An isoleucine on the face of a helix, with small and nonpolar neighbours beside it and acidic side chains around them, marks this site on the phage tail assembly chaperone protein (E, or 41 or 14) from Pseudomonadota. The binder is a nanobody. All structures and binding outcomes here are computed predictions, not measurements.

Target sequence: MADEAETTSNPKIRTVPLDTPIIRGETKIESIQLRKPGGGELRGISLVQLGQLQADALHTLIPRISIPPLTKPEAMALEADDLLACGIEIGDFLLQNRRRTAAPEQ

Starting nanobody: QVQLQESGGGLVQAGGSLRLSCAASGSFFSIQAMGWYRQAPGKQRELVAAITSYGTIIYANSVKGRFTISRDNAANTVYLQMNSLKPEDTAVYYCNVYDRITDDYLEQYWGQGTQVTVSS

Here is the predicted structure of the unmutated complex.
Amino acid sequence: MADEAETTSNPKIRTVPLDTPIIRGETKIESIQLRKPGGGELRGISLVQLGQLQADALHTLIPRISIPPLTKPEAMALEADDLLACGIEIGDFLLQNRRRTAAPEQ
Amino acid sequence: QVQLQESGGGLVQAGGSLRLSCAASGSFFSIQAMGWYRQAPGKQRELVAAITSYGTIIYANSVKGRFTISRDNAANTVYLQMNSLKPEDTAVYYCNVYDRITDDYLEQYWGQGTQVTVSS
């Protein structure tokens, strides 16, 4: 039995409830999930801009890692609070192991 | 329960300054970001500024160079210094806090808002 698959609630996936749902015809997307990006998914994105939560970087990355996959226009249409929620999760993915591991030893 | 207490709003002449404060208190797990949003009559709420627990700061383009956000981490308090105010800055300003409840769940909390009115 593979305990590793369930030990962390799959910390490589985060749920972002959307304060402003995305409308696709008759379907409402009221939350999305974000996967931890792999190296290929970060291609062409400034990591400095991403760490600074810059909109261009977030709009480029979110379509690649969201579940369901958002289109670029849908990512660009995210309301500011929802975009920031995504940015917080993305930032946590990129910095989590370095900063969290170092911080508890203080 | 997280409670948010905003203060510092009011009436000010164009070109003037105000400083907003928001103290977050109560039972929270791990605050990840604090910020300010505003809503003018008939408009949707928009981001003004936010600061993350890692120190990353975001501003709306309309306020860059005029507004400064800062945070006192020990007091879980976020501030918004608003300089060179314009009538179009007139709105209810809301404090917002992102609290990570679990590894895969980020909760938002909102204050009741404080009115900022900028007269010409």
């Amino acid at each position: 039995m593979a305990d590793e698959a369930e030990t962390t609630s799959n910390p490589k996936i985060r749920t972002v409830p959307l304060d402003t749902p995305i409308i696709r015809g008759e379907t409402k997307i009221e939350s999305i999930q974000l996967r931890k990006p792999g190296g290929g998914e970060l291609r062409g994105i400034s990591l400095v801009q991403l760490g600074q939560l810059q909109a261009d970087a977030l709009h480029t990355l979110i379509p690649r890692i969201s579940i369901p996959p958002l289109t670029k226009p849908e990512a660009m249409a995210l309301e500011a609070d929802d975009l920031l929620a995504c940015g917080i999760e993305i930032g946590d993915f990129l910095l989590q192991n370095r900063r969290r591991t170092a911080a508890p030893e203080q | 329960q997280v409670q948010l207490q905003e203060s510092g709003g009011g009436l000010v002449q164009a070109g003037g300054s105000l400083r907003l404060s928001c103290a977050a208190s109560g039972s929270f797990f791990s605050i990840q970001a604090m910020g300010w949003y505003r809503q003018a009559p008939g408009k949707q709420r928009e981001l003004v500024a936010a600061i993350t627990s890692y120190g990353t700061i975001i501003y709306a383009n309309s306020v860059k160079g005029r507004f400064t956000i800062s945070r006192d981490n020990a007091a879980n308090t976020v501030y918004l210094q608003m300089n060179s105010l314009k009538p179009e800055d007139t709105a209810v300003y809301y404090c917002n806090v992102y609290d990570r409840i679990t590894d895969d769940y980020l909760e938002q909390y909102w204050g009741q808002g404080t009115q900022v009115t900028v007269s010409s």

Numbering runs sequentially along each chain and follows no antibody scheme. The isoleucine is target Ile88, which binder Gln32, Ala33, Tyr98 and Leu106 touch in the starting model. The binder's CDR2 reaches target Leu53, while its CDR3 runs beside the strand carrying target Arg14 and Thr15. Each candidate is made from, and compared with, the reference: the best design so far, initially the starting nanobody.

## Candidate 1: L106R

Does the L106R variant bind more tightly or more loosely than the reference?

Prediction: More loosely, so the reference stays. Binder Leu106, in CDR3, lies against target Ala85, Ile88 and Glu89. Arginine trades that packing for a salt bridge to Glu89, the pose shifts, and binder Tyr98 leaves target Leu84. The new charge pairing apparently cannot repay the lost nonpolar fit.

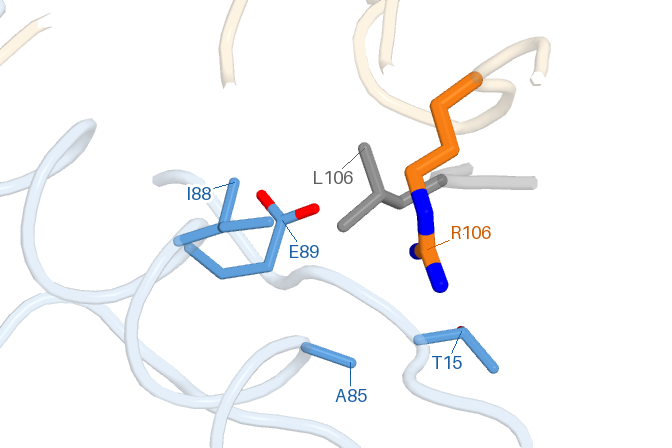
L106R beside target Ala85, Ile88 and Glu89, with the old side chain gray, the new one orange and target residues blue. The close-ups each come from a single predicted structure, whose polar contacts are dashed; the discussion ignores those that don't recur across predictions.

## Candidate 2: D104N and L106F

How do D104N and L106F together affect complex formation?

Prediction: Complex formation is disfavoured, and neither is kept. In the reference, binder Asp104 touches target Arg14 and pairs backbone to backbone with target Thr15, while binder Leu106 covers the helix. The variant cannot be placed reliably, so contacts do not reveal which substitution is responsible.

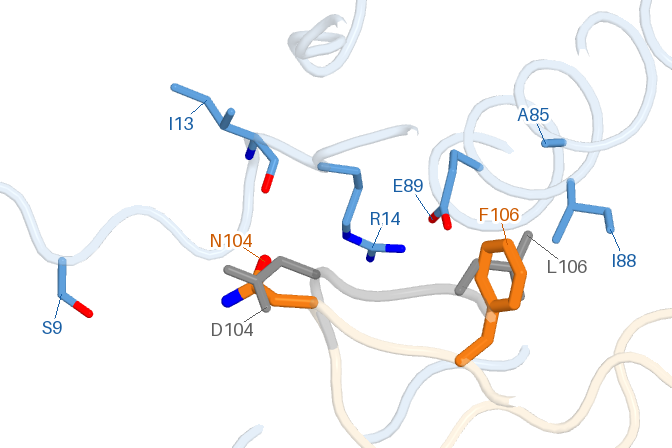
D104N and L106F with target Arg14, Ala85, Ile88 and Glu89.

## Candidate 3: T56Y and Y98W

In which direction do T56Y and Y98W shift affinity?

Prediction: Steeply downward; the reference stands. Binder Thr56, in CDR2, hydrogen-bonds to the backbone of target Gly51 and touches Gln52 and Leu53. Binder Tyr98, in CDR3, bonds to the backbone of target Asp81 and lies across Leu84, Ala85 and Ile88. Both replacements are bulkier and may not fit, but no dependable complex emerges to show this.

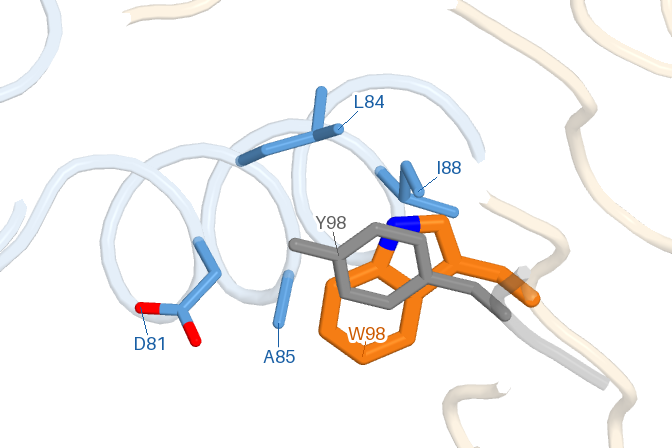
Y98W with target Asp81, Leu84, Ala85 and Ile88.

## Candidate 4: A50F and D104W

Do A50F and D104W leave affinity intact?

Prediction: No, computed affinity drops sharply, and the pair is discarded. Binder Ala50, in CDR2, only grazes target Leu84, and binder Asp104 adjoins the target strand. A large aromatic ring could crowd either spot, although the variant's placement is too uncertain to tell.

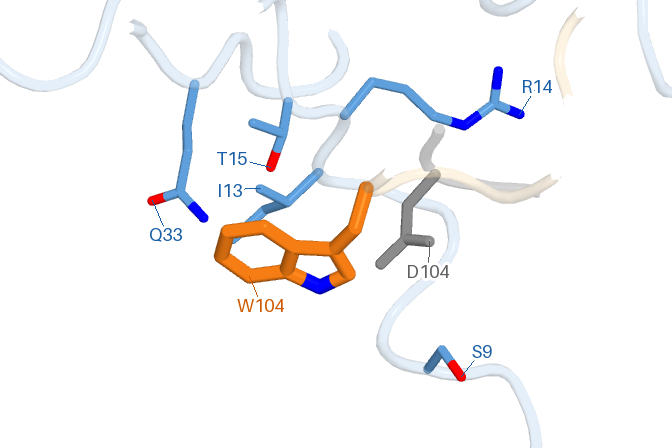
D104W, laid onto the earlier design's pose, near target Ile13, Arg14 and Thr15.

## Candidate 5: A50V

True or false: relative to the reference, A50V favours binding.

Prediction: False; binding is about the same, and alanine stays. Valine at binder position 50 turns a glancing touch on target Leu84 into real packing. There seems to be room for a small branched group, but the added contact brings no clear benefit.

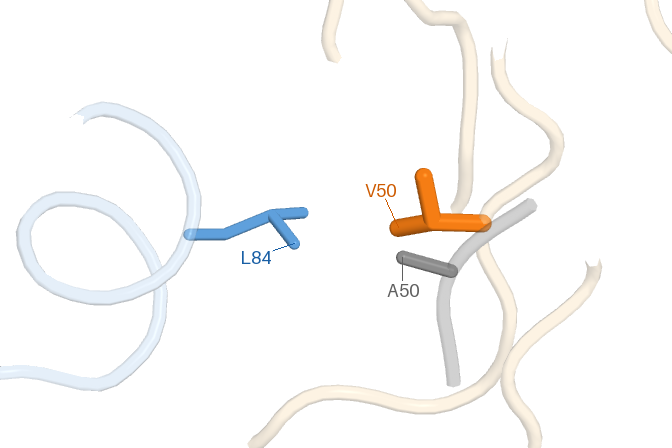
A50V next to target Leu84.

## Candidate 6: I58G

Is I58G a gain, a loss or neutral for binding?

Prediction: A large loss, so isoleucine remains. Binder Ile58, in CDR2, rests against target Leu53, and the glycine variant has no trustworthy docked arrangement. Glycine removes the hydrophobic side chain and loosens the backbone, either of which could account for the result.

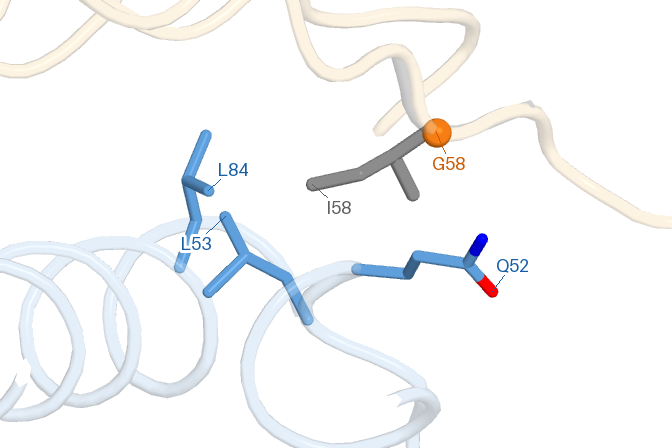
I58G, laid onto the earlier design's pose, with target Gln52, Leu53 and Leu84.

## Candidate 7: D103P

Does the D103P variant hold the target more tightly or more loosely than the reference?

Prediction: Far more tightly, and it becomes the reference. Binder Asp103, in CDR3, uses its backbone to hydrogen-bond with target Arg14. Proline instead settles against target Ser9 and Pro11. Binder Asp104 also reaches that Pro11, and binder Gln108 gains a hydrogen bond to target Asp81. Proline's ring offers nonpolar surface and restricts the backbone, plausibly holding CDR3 in a shape that suits the site.

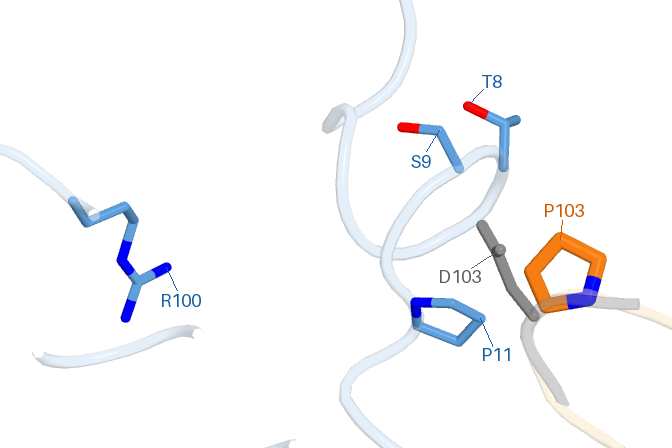
D103P with target Thr8, Ser9 and Pro11.

## Candidate 8: D104T and E107V

What do D104T and E107V do to complex formation?

Prediction: They favour it, and both are carried forward. Binder Thr104 keeps the aspartate's contact with target Pro11 and its backbone bond to target Thr15. Binder position 107, also in CDR3, only brushes target Pro17 before and after. These contacts do not explain the improvement. Shedding negative charge near an acidic site may help, but neither substitution can be credited alone.

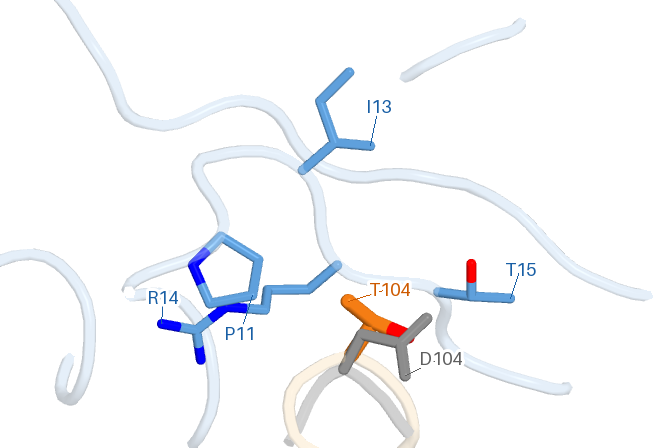
D104T beside target Pro11, Ile13, Arg14 and Thr15.

## Candidate 9: Q32M and T56V

Which way does affinity move with Q32M and T56V?

Prediction: Upward, making this the reference. In CDR1, binder Gln32 touches target Ile88, whereas methionine lies against target Asp92. Binder Thr56 by now touches target Gln52; valine, similar in shape but nonpolar, reaches Leu53 as well. Binder Tyr54 gains contact with target Gly91 and a hydrogen bond to the Asp92 backbone, while binder Pro103 and Thr104 leave target Pro11. Better seating of CDR2 is a possible cause, though the two substitutions are not separated.

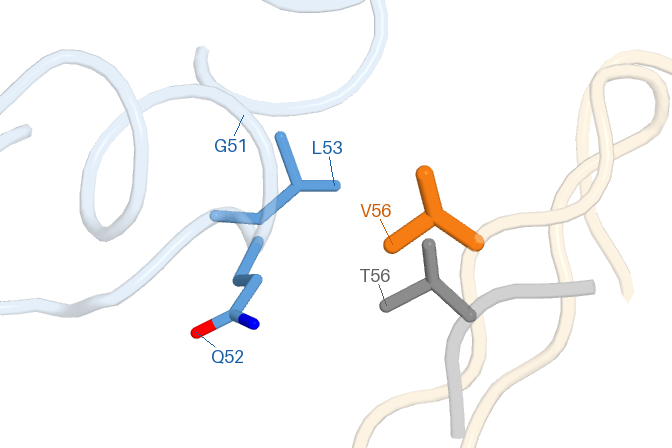
T56V with target Gly51, Gln52 and Leu53.

## Candidate 10: Y54L and R100K

Is affinity preserved with Y54L and R100K?

Prediction: No, it drops, and the reference is unchanged. Binder Tyr54, in CDR2, hydrogen-bonds to the backbones of target Ile88 and Asp92 and covers Gly91, Asp92 and Leu95. Leucine retains only the Leu95 contact. In CDR3, binder Lys100 keeps arginine's salt bridges to target Glu89 and Asp92, and remains near the like charge of target Arg14. The missing ring and hydroxyl look the likelier cause, but the pair cannot prove it.

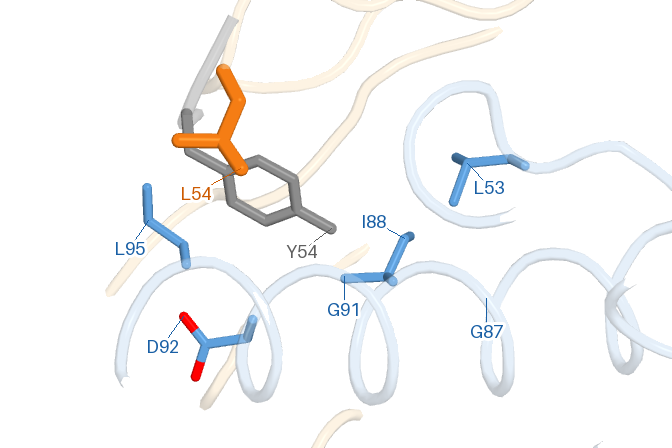
Y54L with target Ile88, Gly91, Asp92 and Leu95.

## Candidate 11: Y98L and R100N

True or false: Y98L with R100N favours binding over the reference.

Prediction: False; the pair strongly disfavours binding and is dropped. Leucine lacks the hydroxyl with which binder Tyr98 can bond to the target Asp81 backbone. Asparagine lacks the charge that pairs binder Arg100 with target Glu89 and Asp92. Either could matter, and the variant's own contacts cannot be read reliably.

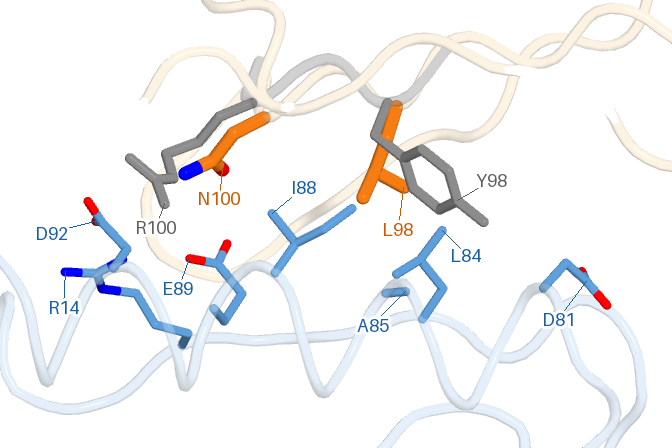
Y98L and R100N, laid onto the earlier design's pose, with target Asp81, Ile88, Glu89 and Asp92.

## Candidate 12: Y54W

Does Y54W count as a gain, a loss or neutral for binding?

Prediction: Neutral, so tyrosine stays. Tryptophan at binder position 54 gives up tyrosine's hydrogen bonds to the target backbone but spreads over target Ile88, Gly91 and Leu95. Binder Pro103 and Thr104 also regain target Pro11. This suggests that broad aromatic coverage, perhaps aided by the restored contacts, can stand in for those bonds.

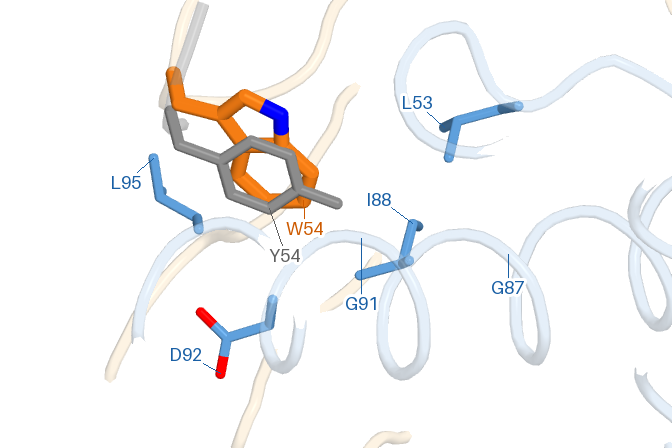
Y54W with target Ile88, Gly91, Asp92 and Leu95.

## Candidate 13: L106F

With L106F alone, is binding tighter or looser than in the reference?

Prediction: Much looser, and leucine is retained. Binder Leu106 pairs its backbone with target Thr15 and rests its side chain on target Ala85, Ile88 and Glu89. Phenylalanine keeps Ala85 and Glu89 and reaches target Val16 and Pro17, but loses Ile88 and the backbone pairing. Hydrogen bonds from binder Tyr54 to target Asp92 and from binder Gln108 to target Asp82 also disappear. Hydrophobicity alone seems insufficient here; leucine's size and shape probably matter.

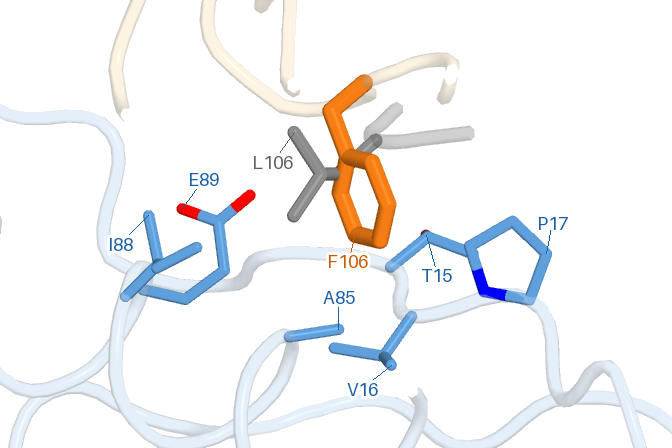
L106F among target Thr15, Val16, Pro17, Ala85, Ile88 and Glu89.

## Candidate 14: Y98R and T104D

How does complex formation respond to Y98R and T104D?

Prediction: It is strongly disfavoured, and neither is adopted. Arginine puts a charge where binder Tyr98 covers nonpolar target Leu84, Ala85 and Ile88. Aspartate restores a negative charge where binder Thr104 pairs with the target Thr15 backbone. Both could be costly, but there is no credible model of the complex to distinguish them.

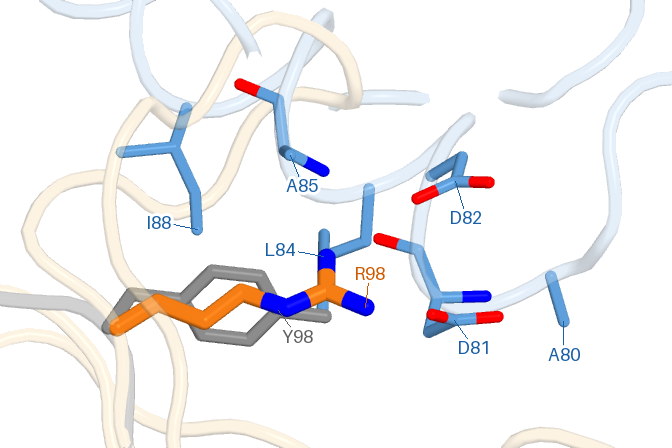
Y98R, laid onto the earlier design's pose, with target Asp81, Leu84, Ala85 and Ile88.

## Candidate 15: Y98N and T104P

In which direction do Y98N and T104P move affinity?

Prediction: Far downward; the reference holds. Asparagine is probably too small and polar to replace binder Tyr98 on the target helix. Proline has no backbone NH and could disturb the pairing of binder position 104 with target Thr15. Both ideas remain inferences, since the variant finds no convincing position on the target.

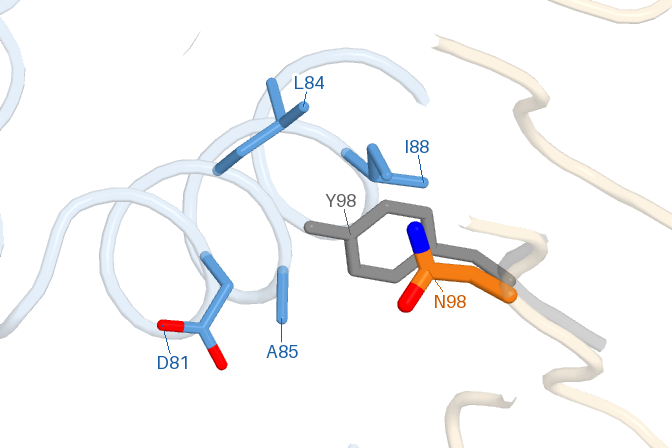
Y98N, laid onto the earlier design's pose, with target Asp81, Leu84, Ala85 and Ile88.

## Candidate 16: M32L and Y98V

Does affinity stay intact after M32L and Y98V?

Prediction: No, it falls greatly, and both are set aside. Binder residue 32 moves from target Asp92 to Ile88. Binder Val98 still touches target Ile88 but loses tyrosine's contacts with Leu84 and Ala85 and its bond to the Asp81 backbone. Binder Leu106 also parts from target Ala85 and Ile88. Thinner coverage of the helix is a likely reason, though neither substitution is tested alone.

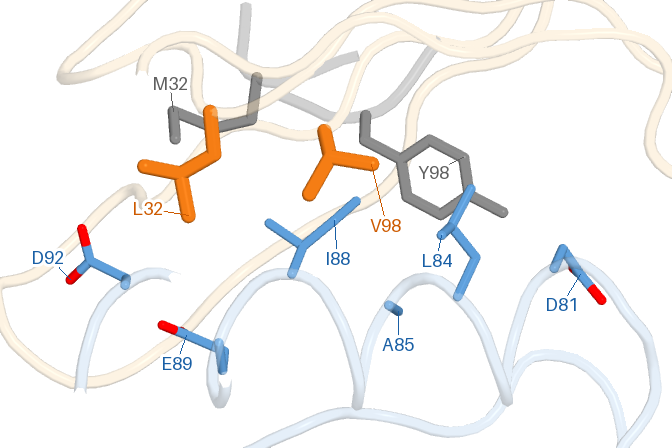
Y98V and M32L with target Asp81, Leu84, Ala85, Ile88 and Asp92.

## Candidate 17: Y105S

True or false: Y105S favours binding relative to the reference.

Prediction: False; it strongly disfavours binding and is not kept. Binder Tyr105, in CDR3, lies on Thr15 and Pro17 of the target strand, which serine scarcely reaches. Farther away, binder Tyr54 loses its hydrogen bonds to the target backbone and its contact with target Gly91. The ring on the strand may therefore help seat the whole nanobody.

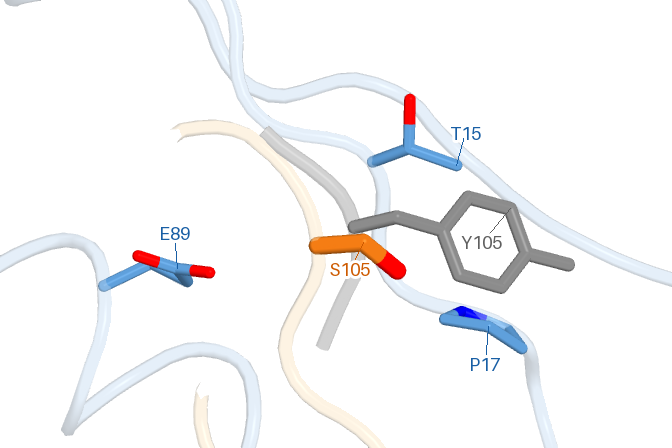
Y105S with target Thr15, Pro17 and Glu89.

## Candidate 18: Y54T and L106D

For binding, is Y54T with L106D a gain, a loss or neutral?

Prediction: A large loss, leaving the reference in place. Binder Thr54 merely skims target Leu95, without tyrosine's bonds to the helix. Binder Asp106 replaces leucine's packing with a negative charge near target Glu89. The nanobody shifts, binder Val56 leaves target Leu53, and binder Tyr98 loses target Leu84 and its Asp81 bond. Repulsion and lost packing may both contribute.

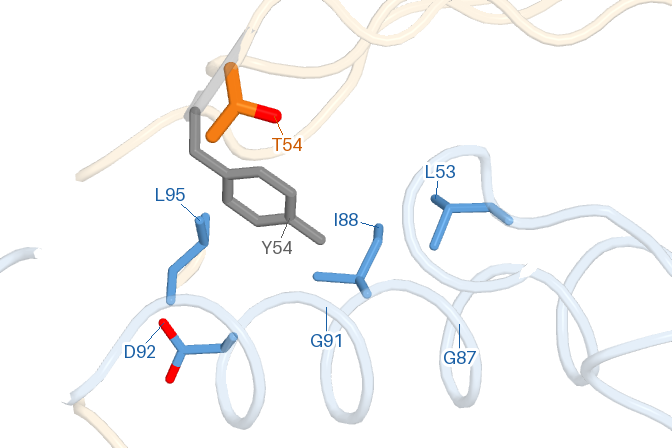
Y54T with target Ile88, Gly91, Asp92 and Leu95.

## Candidate 19: T104H and L106N

Do T104H and L106N make binding tighter or looser than in the reference?

Prediction: Far looser, so neither is carried forward. Binder His104 exchanges threonine's backbone pairing with target Thr15 for contacts with target Ser9 and Asn10 and a bond to the Ile13 backbone. Binder Asn106 bonds to the target Thr15 backbone but lacks leucine's packing on the helix. Binder Tyr98 switches its hydrogen bond from target Asp81 to Glu89 and leaves Leu84. The new polar contacts apparently fail to compensate for the disturbed centre.

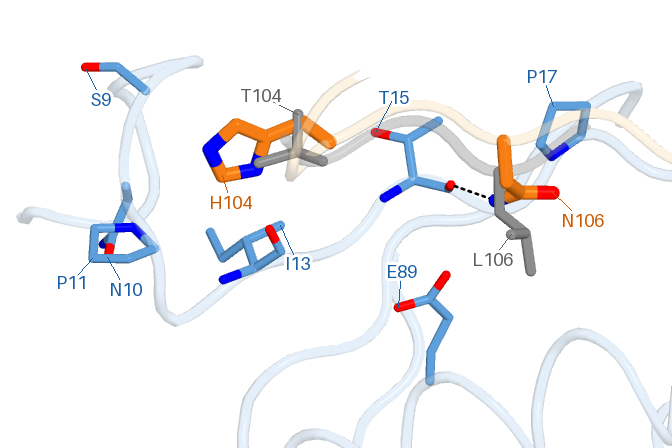
T104H and L106N with target Ser9, Asn10, Ile13, Thr15 and Glu89.

## What this target wants

The best design overall is candidate 9, which carries Q32M, T56V, D103P, D104T and E107V. Its interface is modelled with confidence, and it is predicted to bind far better than the starting nanobody.

Final sequence: QVQLQESGGGLVQAGGSLRLSCAASGSFFSIMAMGWYRQAPGKQRELVAAITSYGVIIYANSVKGRFTISRDNAANTVYLQMNSLKPEDTAVYYCNVYDRITPTYLVQYWGQGTQVTVSS

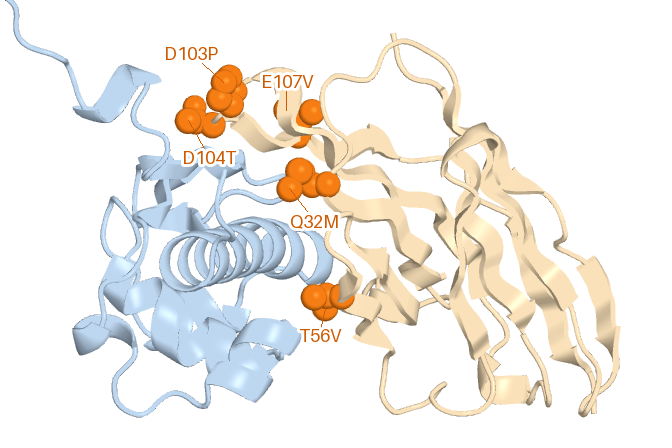
The whole final complex, with the target pale blue, the binder pale orange and side chains that differ from the start as orange spheres.

The predictions favour a binder that covers the nonpolar helix face at target Leu84, Ala85 and Ile88 while pairing its CDR3 backbone with target Thr15. Binder Leu106 joins helix and strand, and outperforms both arginine and phenylalanine in single substitutions. Binder Tyr98 supplies a ring for the helix and a hydrogen bond to the target Asp81 backbone. Every candidate replacing it fares far worse, although each also carries a second substitution.

Around this centre, the predictions favour tyrosine at binder position 105 against target Thr15 and Pro17, isoleucine at 58 against target Leu53, and an aromatic ring, tyrosine or tryptophan, at 54 over target Gly91 and Leu95. The acidic rim is met by positive or polar groups: binder Arg100 pairs with target Glu89 and Asp92, binder Arg45 with target Asp19, and binder Gln108 with target Asp81 and Asp82.

The clearest predicted gain comes from proline at binder position 103. Further gains come from Thr104 with Val107 and from Met32 with Val56, each supported only as a pair. The predictions argue against stripping the side chains from binder positions 58 and 105, adding large rings at 50 and 104 together, or trading the close nonpolar fit around target Ile88 for extra charge, bulk or hydrogen bonds.